# Fitting a minibinder to a CheW-like domain

How does a small protein grip a surface that mixes greasy side chains, charges and exposed backbone? Burying hydrophobic groups pays only if the shapes fit, and any polar group stripped of water needs a new partner. Our site, spread over strands and loops of a CheW-like domain-containing protein from Granulosicoccus, poses both problems.

Target sequence: MASQHLLFEASGLTLAAPGDLIKAIHESLQVRTVAGTQSWFRGLAVAHGKLLPVTDLGAFAGRRSSTGRTLELSDATGIAALQIDTVYGLSNVPVSDVPLNDSELSGVNGSNLALTDRAIVFENRIHRLLDVAALVQSPAFLNIAETTH

Starting binder, 75 residues: MIILERFAKSGHFGLEIKGEYDERTGRLVIEIEISRENRDLADDIFEIARDFFREWLRENFGIRDVRIVERLRLR

In silico complex, binder last:
Amino acid sequence: MASQHLLFEASGLTLAAPGDLIKAIHESLQVRTVAGTQSWFRGLAVAHGKLLPVTDLGAFAGRRSSTGRTLELSDATGIAALQIDTVYGLSNVPVSDVPLNDSELSGVNGSNLALTDRAIVFENRIHRLLDVAALVQSPAFLNIAETTH
Amino acid sequence: MIILERFAKSGHFGLEIKGEYDERTGRLVIEIEISRENRDLADDIFEIARDFFREWLRENFGIRDVRIVERLRLR
């Protein structure tokens, strides 16, 4: 059950996350912007009786904005959501050791994402395993205030 | 007593929003915990939280008249 991974894409990055860390996948959310926040912080959305902070994962990675679906993370990882582009589905394919390569790091703010040396290879595509807990706990993710004022 | 939702876990996002409504007094206490780096965001976040908690109380309990108390905590 917990061995499944969600395969998805944000701004050309093909990614994977443990399925049990994804509480819900939203088609669209009404997101209220918070003035003075980083361009990658979309704001706060109402979901399931709570205010949900929404981060644009593509923009957070230093790439183009993600404009598709929103992944609501499980309460175990903290109350947060990631706006991404495309969801491919759940996969039972085992995780493999796949060293990070330079093409995956091209155009990526290397300190912002918690990419691992693990991936799911599916249909001749590498879906890089994202360490969701490390991501949402990282200083860069948590500091939503605009640095330039 | 109606205890409303937390919207971000303490420490993980640098932002925690909590609301608590007391039926005896009609007071809605909205508490935001935020890191010092994010402190200038508090007013806009309170505005969003006020709208959310008022609507939630109205829709789920029919409560329309609330006295709002806002509390900011800096981490």
């Amino acid at each position: 059950m917990a061995s499944q991974h969600l395969l998805f894409e944000a701004s050309g990055l093909t990614l994977a996350a443990p399925g049990d860390l994804i509480k819900a996948i939203h088609e669209s959310l009404q997101v209220r912007t918070v003035a003075g926040t980083q361009s990658w912080f979309r704001g706060l959305a109402v979901a399931h009786g709570k205010l949900l902070p929404v981060t644009d994962l593509g923009a957070f990675a230093g790439r183009r904005s993600s404009t598709g679906r929103t992944l609501e993370l499980s309460d175990a990882t903290g109350i947060a959501a990631l706006q991404i582009d495309t969801v491919y589905g759940l996969s039972n394919v085992p995780v493999s050791d796949v060293p990070l390569n330079d093409s995956e790091l091209s155009g990526v703010n290397g300190s912002n994402l918690a990419l691992t040396d693990r991936a799911i290879v599916f249909e001749n595509r590498i879906h890089r395993l994202l360490d969701v807990a490390a991501l949402v706990q990282s200083p860069a993710f948590l500091n939503i205030a605009e640095t330039t004022h | 007593m109606i205890i409303l939702e937390r919207f971000a876990k303490s420490g993980h996002f640098g932002l925690e929003i909590k609301g608590e409504y007391d039926e005896r007094t009609g007071r809605l206490v909205i508490e935001i915990e935020i890191s010092r780096e994010n402190r200038d965001l508090a007013d806009d976040i309170f505005e969003i939280a006020r709208d959310f908690f008022r609507e939630w109380l109205r829709e789920n309990f029919g409560i329309r008249d609330v006295r709002i108390v806002e509390r900011l905590r800096l981490r």

Every structure and binding outcome here is computed, not measured. Each variant is built on the best design so far, the baseline, and compared with it.

## 1. G14→N

Q: Binder loop residue G14 grazes target L142. Does G14→N do anything to binding?

A: Yes, it is predicted to weaken it. Asparagine also just grazes L142, and binder F7 loses target K50. In this setting the amide seems to find no partner.

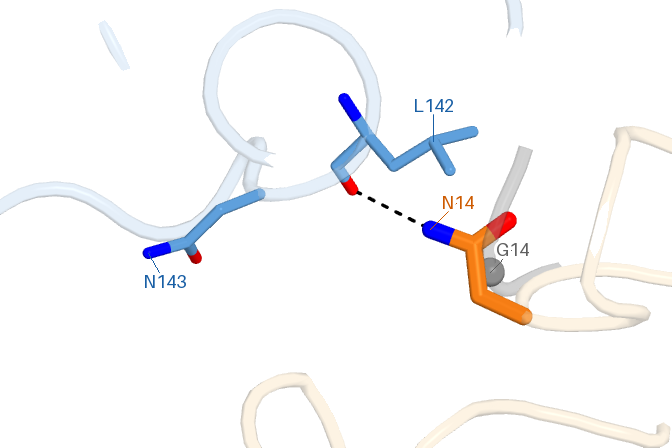
G14→N beside target L142 and N143, with the old side chain gray, the new one orange and target residues blue. These views use one predicted model apiece and draw its polar contacts as dashes; only those that persist from model to model count as bonds in the text.

## 2. G11→D

Q: Binder G11, in the same loop, has no steady target contact. What is G11→D likely to do to binding?

A: Likely diminish it. Aspartate only brushes target I79, while binder H12 and F13 lose packing on target Q137 and F141, respectively. The loop may need glycine's flexibility.

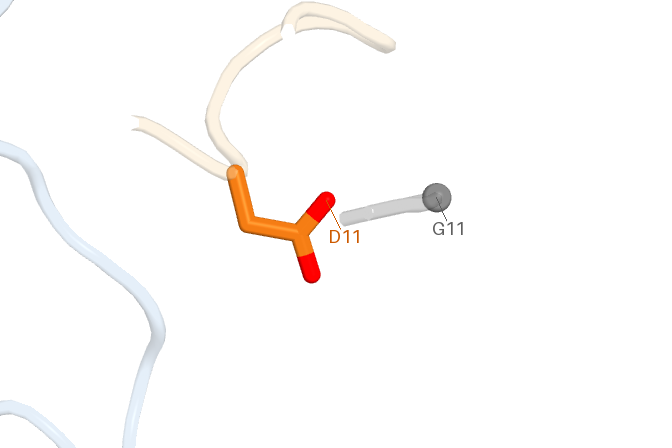
G11→D, with the old binder laid onto the new pose and no target residue close enough to draw.

## 3. H12→Y + E37→D + I45→F

Q: Binder H12 hydrogen-bonds to target Q137, E37 skims target N143 and A145, and I45 rests on target V34. Is this variant predicted to bind more weakly or more strongly?

A: Probably neither, so the baseline stays. F45 adds target F41, L44 and I144, but Y12 loses the hydrogen bond and binder L41 leaves V34. Gains and losses may cancel.

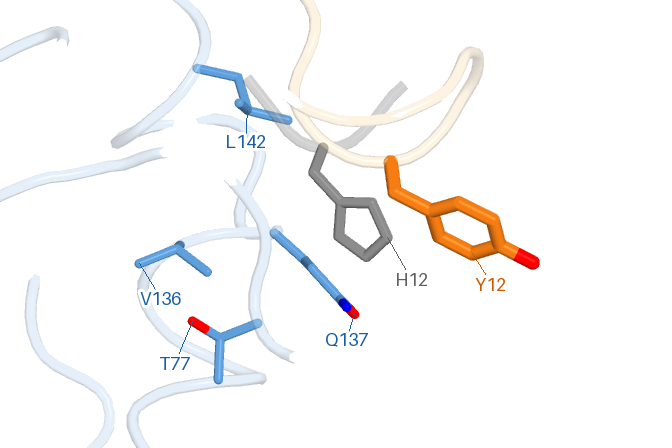
H12→Y near target T77, V136, Q137 and L142.

## 4. K9→F + N38→H + D40→K

Q: Binder K9 brushes target I79, N38 hydrogen-bonds to the backbone of target L142 and A145, and D40 has no steady partner. Is this trio positive, negative or null for predicted affinity?

A: Positive, most likely, and it becomes the baseline. H38 hydrogen-bonds to target N143 and packs on A145, K40 bonds to target E146's backbone, and F9 makes no steady contact. Binder D44 also gains target V34 and A35. Lysine plausibly suits the acidic E146 better than aspartate does, though no swap is tested alone.

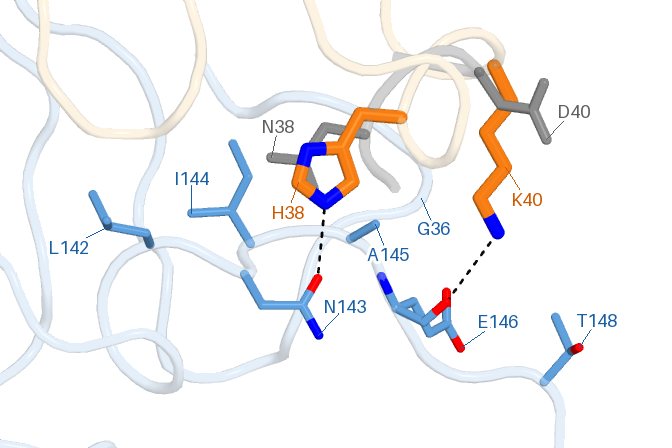
N38→H and D40→K near target G36, N143, A145 and E146.

## 5. E47→V + F52→L

Q: On the binder helix, E47 skims target R32, and F52 lies against target V46, G49, K50 and L51. Is this variant an improvement?

A: No, a predicted regression. V47 still skims R32, but L52 keeps only V46 and L51. Losing the broad ring may matter, as may losing an acid near arginine.

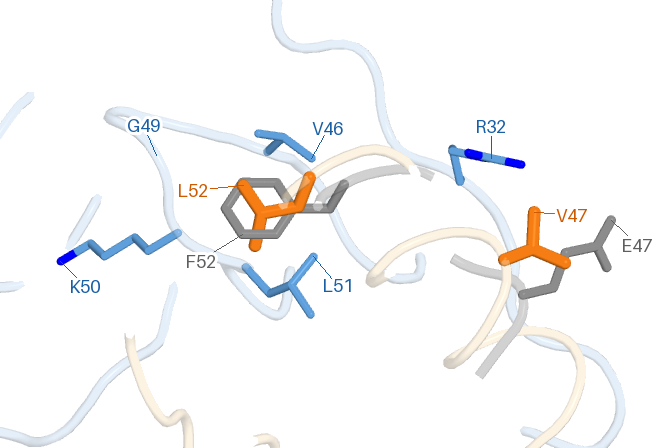
F52→L and E47→V by target R32, V46, G49, K50 and L51.

## 6. F52→M

Q: Does changing only binder F52, on that same patch, do anything to binding?

A: Yes, the prediction is weaker binding. Methionine reaches target A45, V46 and L51 but gives up G49 and K50. A flexible chain apparently covers this surface less well than a flat ring.

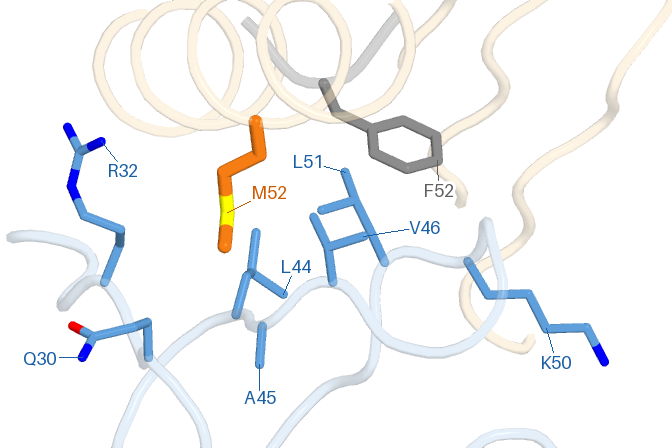
F52→M near target A45, V46, K50 and L51.

## 7. F13→P + L15→M + E37→G

Q: Binder F13 packs on target F41, P53, F141 and L142, strand residue L15 has no steady contact, and E37 grazes target A145. What are these swaps likely to do to binding?

A: Likely enhance it, and all three carry forward. P13 keeps only L142, M15 brushes target L44 and I144, and G37 still grazes A145. These sparse contacts don't explain the gain, though proline may help set the loop's shape.

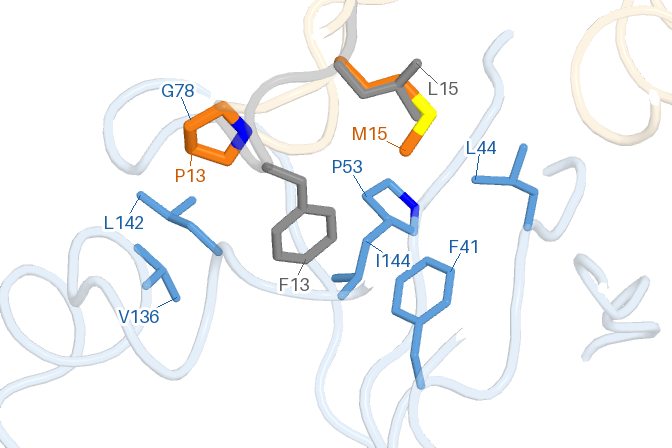
F13→P and L15→M among target F41, L44, P53, L142 and I144.

## 8. L41→A + E47→I + F52→A

Q: Binder L41 nestles against target V34, G36, T37 and I144, E47 skims target R32, and F52 covers the V46 patch. Is this variant's modelled binding weaker or stronger?

A: Weaker, most likely. A41 just brushes target V34 and A35, A52 just brushes V46 and L51, and I47 still skims R32. Methyl groups are probably too short to fill either site.

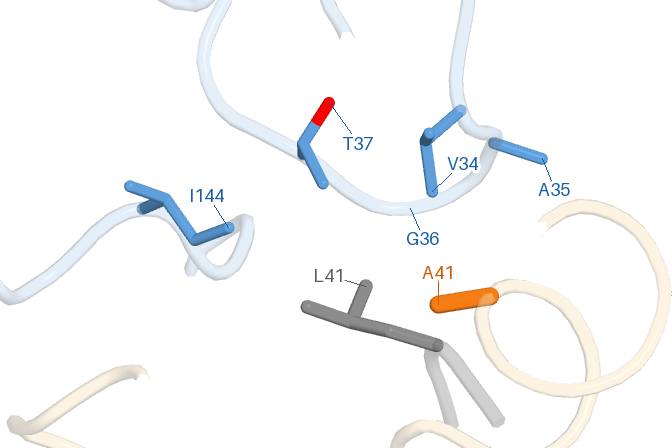
L41→A facing target V34, A35, G36, T37 and I144.

## 9. G11→Y + F52→M

Q: Binder G11 now lightly touches target P53 and I79, while F52 holds its usual patch. Is this pair positive, negative or null for computed affinity?

A: Negative, most likely. The pose shifts: Y11 packs on target F41, P53, L142 and I144, and M52 moves to R32, L44 and A45. Binder P13, H38 and L41 each lose packing, so the new contacts seem to come at the expense of established ones.

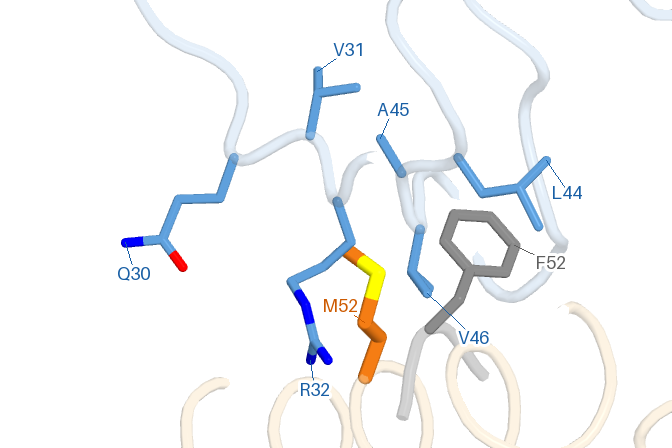
F52→M near target R32, L44, A45 and V46, with the old binder laid onto the new pose.

## 10. I48→F + F52→M

Q: Binder I48 sits on target R32 and L44, one helical turn from F52 and its patch. Does this variant improve predicted binding?

A: No, the prediction is far worse, with no reliable binding arrangement. Methionine alone costs less on an earlier baseline, so a ring at position 48 may add crowding.

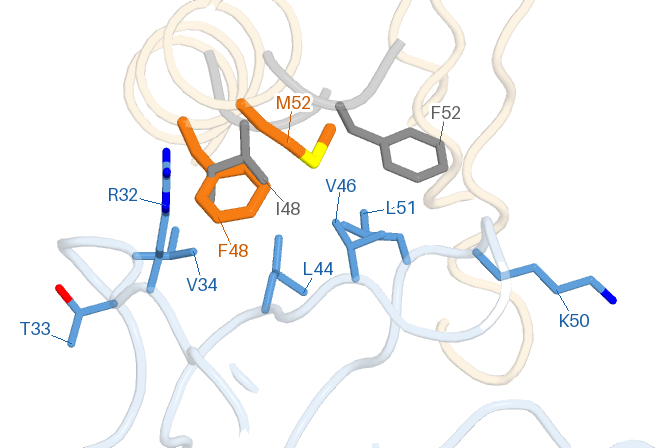
I48→F and F52→M near target R32, L44, V46 and L51.

## 11. S10→L + G11→L + D44→F

Q: Binder S10 and G11 both graze target I79, while D44 packs on target V34 and hydrogen-bonds to A35's backbone. Do these swaps do anything to binding?

A: Yes, they are expected to weaken it. The binder shifts, putting L10 on target L142 and L11 on I144. F44 packs on A35 but cannot make the hydrogen bond. Binder P13, H38 and L41 again lose packing, hinting that bulk at position 11 displaces the interface.

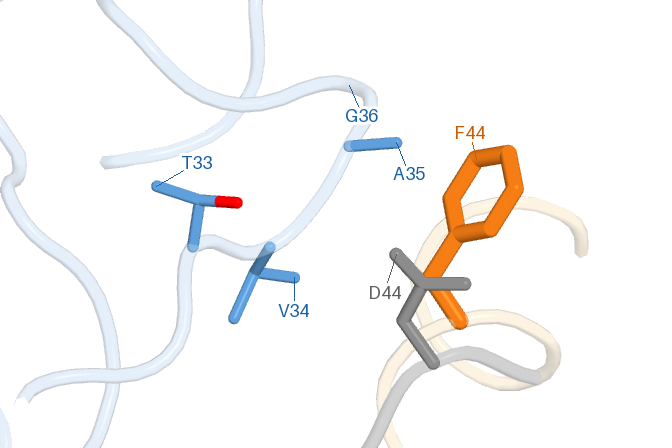
D44→F beside target T33, V34, A35 and G36.

## 12. H12→Q + I48→L + F52→Y

Q: Binder H12 now lies against target P53, F141, L142 and I144, bonding to F141's backbone. I48 and F52 keep their helix contacts. What is this trio likely to do to binding?

A: Likely diminish it sharply. The complex is too uncertain to read contacts from. Three packed side chains change together, so even conservative swaps may add up to a poor fit.

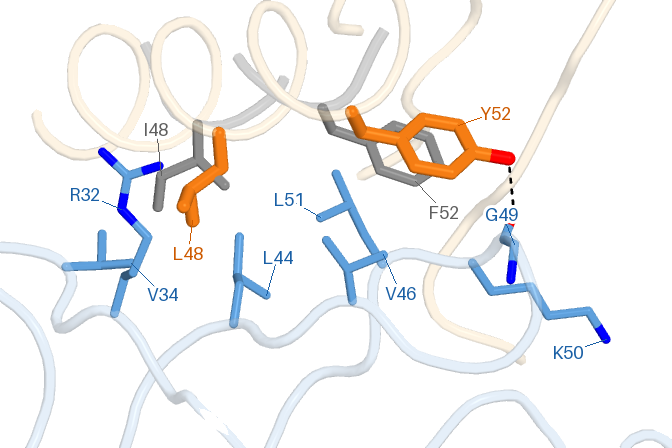
F52→Y and I48→L near target R32, L44, V46, G49 and L51.

## 13. F7→R + G14→N

Q: Neither binder F7, on the first strand, nor G14 holds a steady target contact in this baseline. Is the variant expected to bind more weakly or more strongly?

A: More strongly, the prediction says, making it the baseline. R7 only brushes target K50, but N14 hydrogen-bonds to target L142's backbone. Binder R6 bonds to target G49's backbone, and A8 pairs backbone to backbone with target L51. G14→N alone loses in variant 1, so its value probably depends on its neighbours, perhaps R7 or P13.

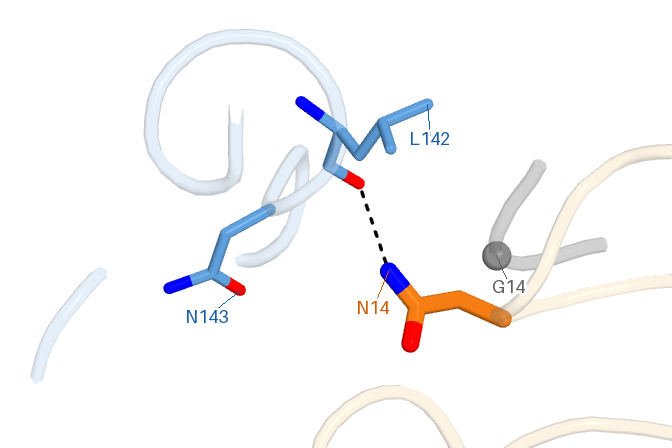
G14→N beside target L142 and N143.

## 14. I34→L

Q: Binder I34, on the third strand, has no steady target contact. Is I34→L positive, negative or null for predicted affinity?

A: Positive, most likely, and it is kept. Leucine has no steady contact either, but binder M15 settles onto target I144 while F9 leaves target P53. The effect is presumably indirect, through repacking within the binder.

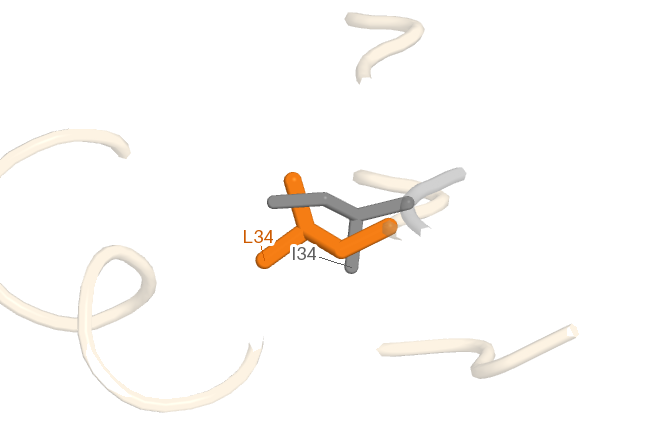
I34→L, with no target residue close enough to draw.

## 15. P13→D + H38→R

Q: Binder P13 rests on target L142. H38 packs along target N143, I144 and A145, bonding to I144's backbone. Is this variant an improvement?

A: No, a large predicted regression. D13 loses L142, and R38 bonds to N143 and packs on A145 but loses I144. The hydrogen bonds from binder A8 and N14 vanish too, suggesting a disturbed loop, though either swap could be responsible.

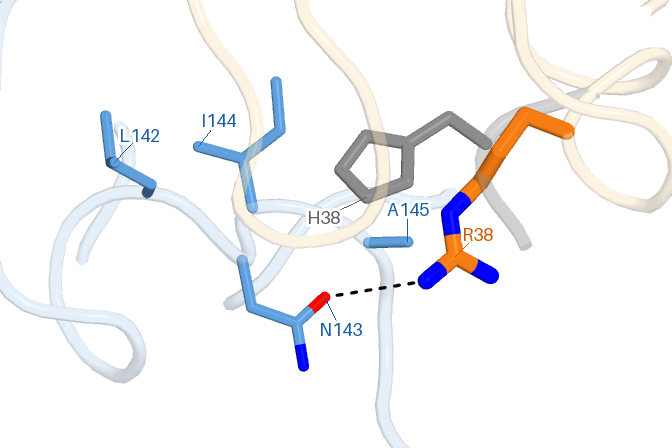
H38→R along target L142, N143, I144 and A145.

## 16. L41→K

Q: Binder L41 fits among target V34, G36, T37, I144 and A145. Does L41→K do anything to binding?

A: Yes, it is predicted to weaken it greatly. Lysine keeps only V34 and T37, and binder M15 loses I144. New salt bridges, from binder K40 to target E146 and binder E47 to target R32, don't compensate. This largely nonpolar pocket probably tolerates charge poorly.

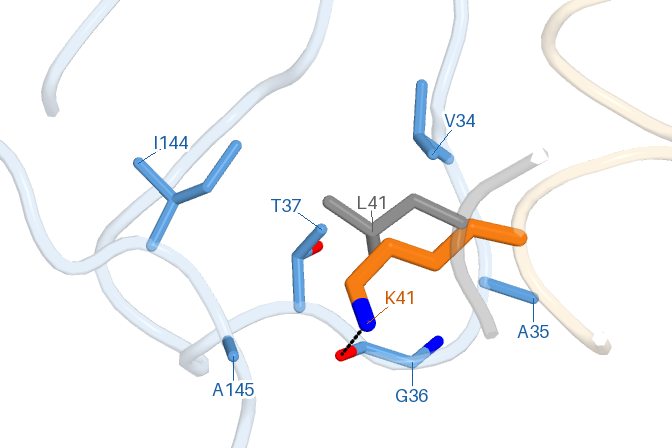
L41→K among target V34, G36, T37, I144 and A145.

## What the target wants

The best design is variant 14, which accumulates the swaps of variants 4, 7, 13 and 14. Its modelled interface is confident, and its predicted binding is far better than the start's.

Final binder: MIILERRAFSGHPNMEIKGEYDERTGRLVIEIELSRGHRKLADDIFEIARDFFREWLRENFGIRDVRIVERLRLR

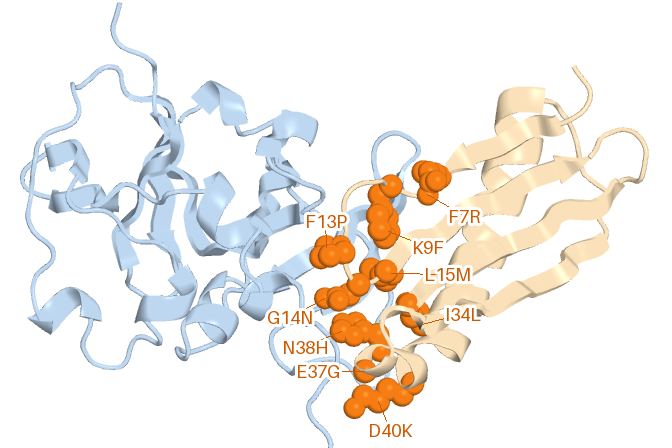
The final complex, with the target pale blue, the binder pale orange and side chains that differ from the start as orange spheres.

On the binder helix, the predictions favor leucine at 41 between target V34 and I144, isoleucine at 48 against target L44, and phenylalanine at 52 across target V46 and L51. Polar partners surround these: binder H38, K40 and D44 bond to the backbone of target I144, E146 and A35, respectively, and binder D51 forms a salt bridge with target R32.

On the binder's first strand and loop, they favor backbone pairing between A8 and target L51, glycine at 11, and the H12, P13 and N14 set against target L142. Leucine at 34 appears to support the interface from behind.

They disfavor charge at binder position 41, replacing the ring at 52, and charge or bulk at 11. Extra contacts that shift the pose bring no predicted gain, and a swap that loses on one baseline can belong to a winner on another.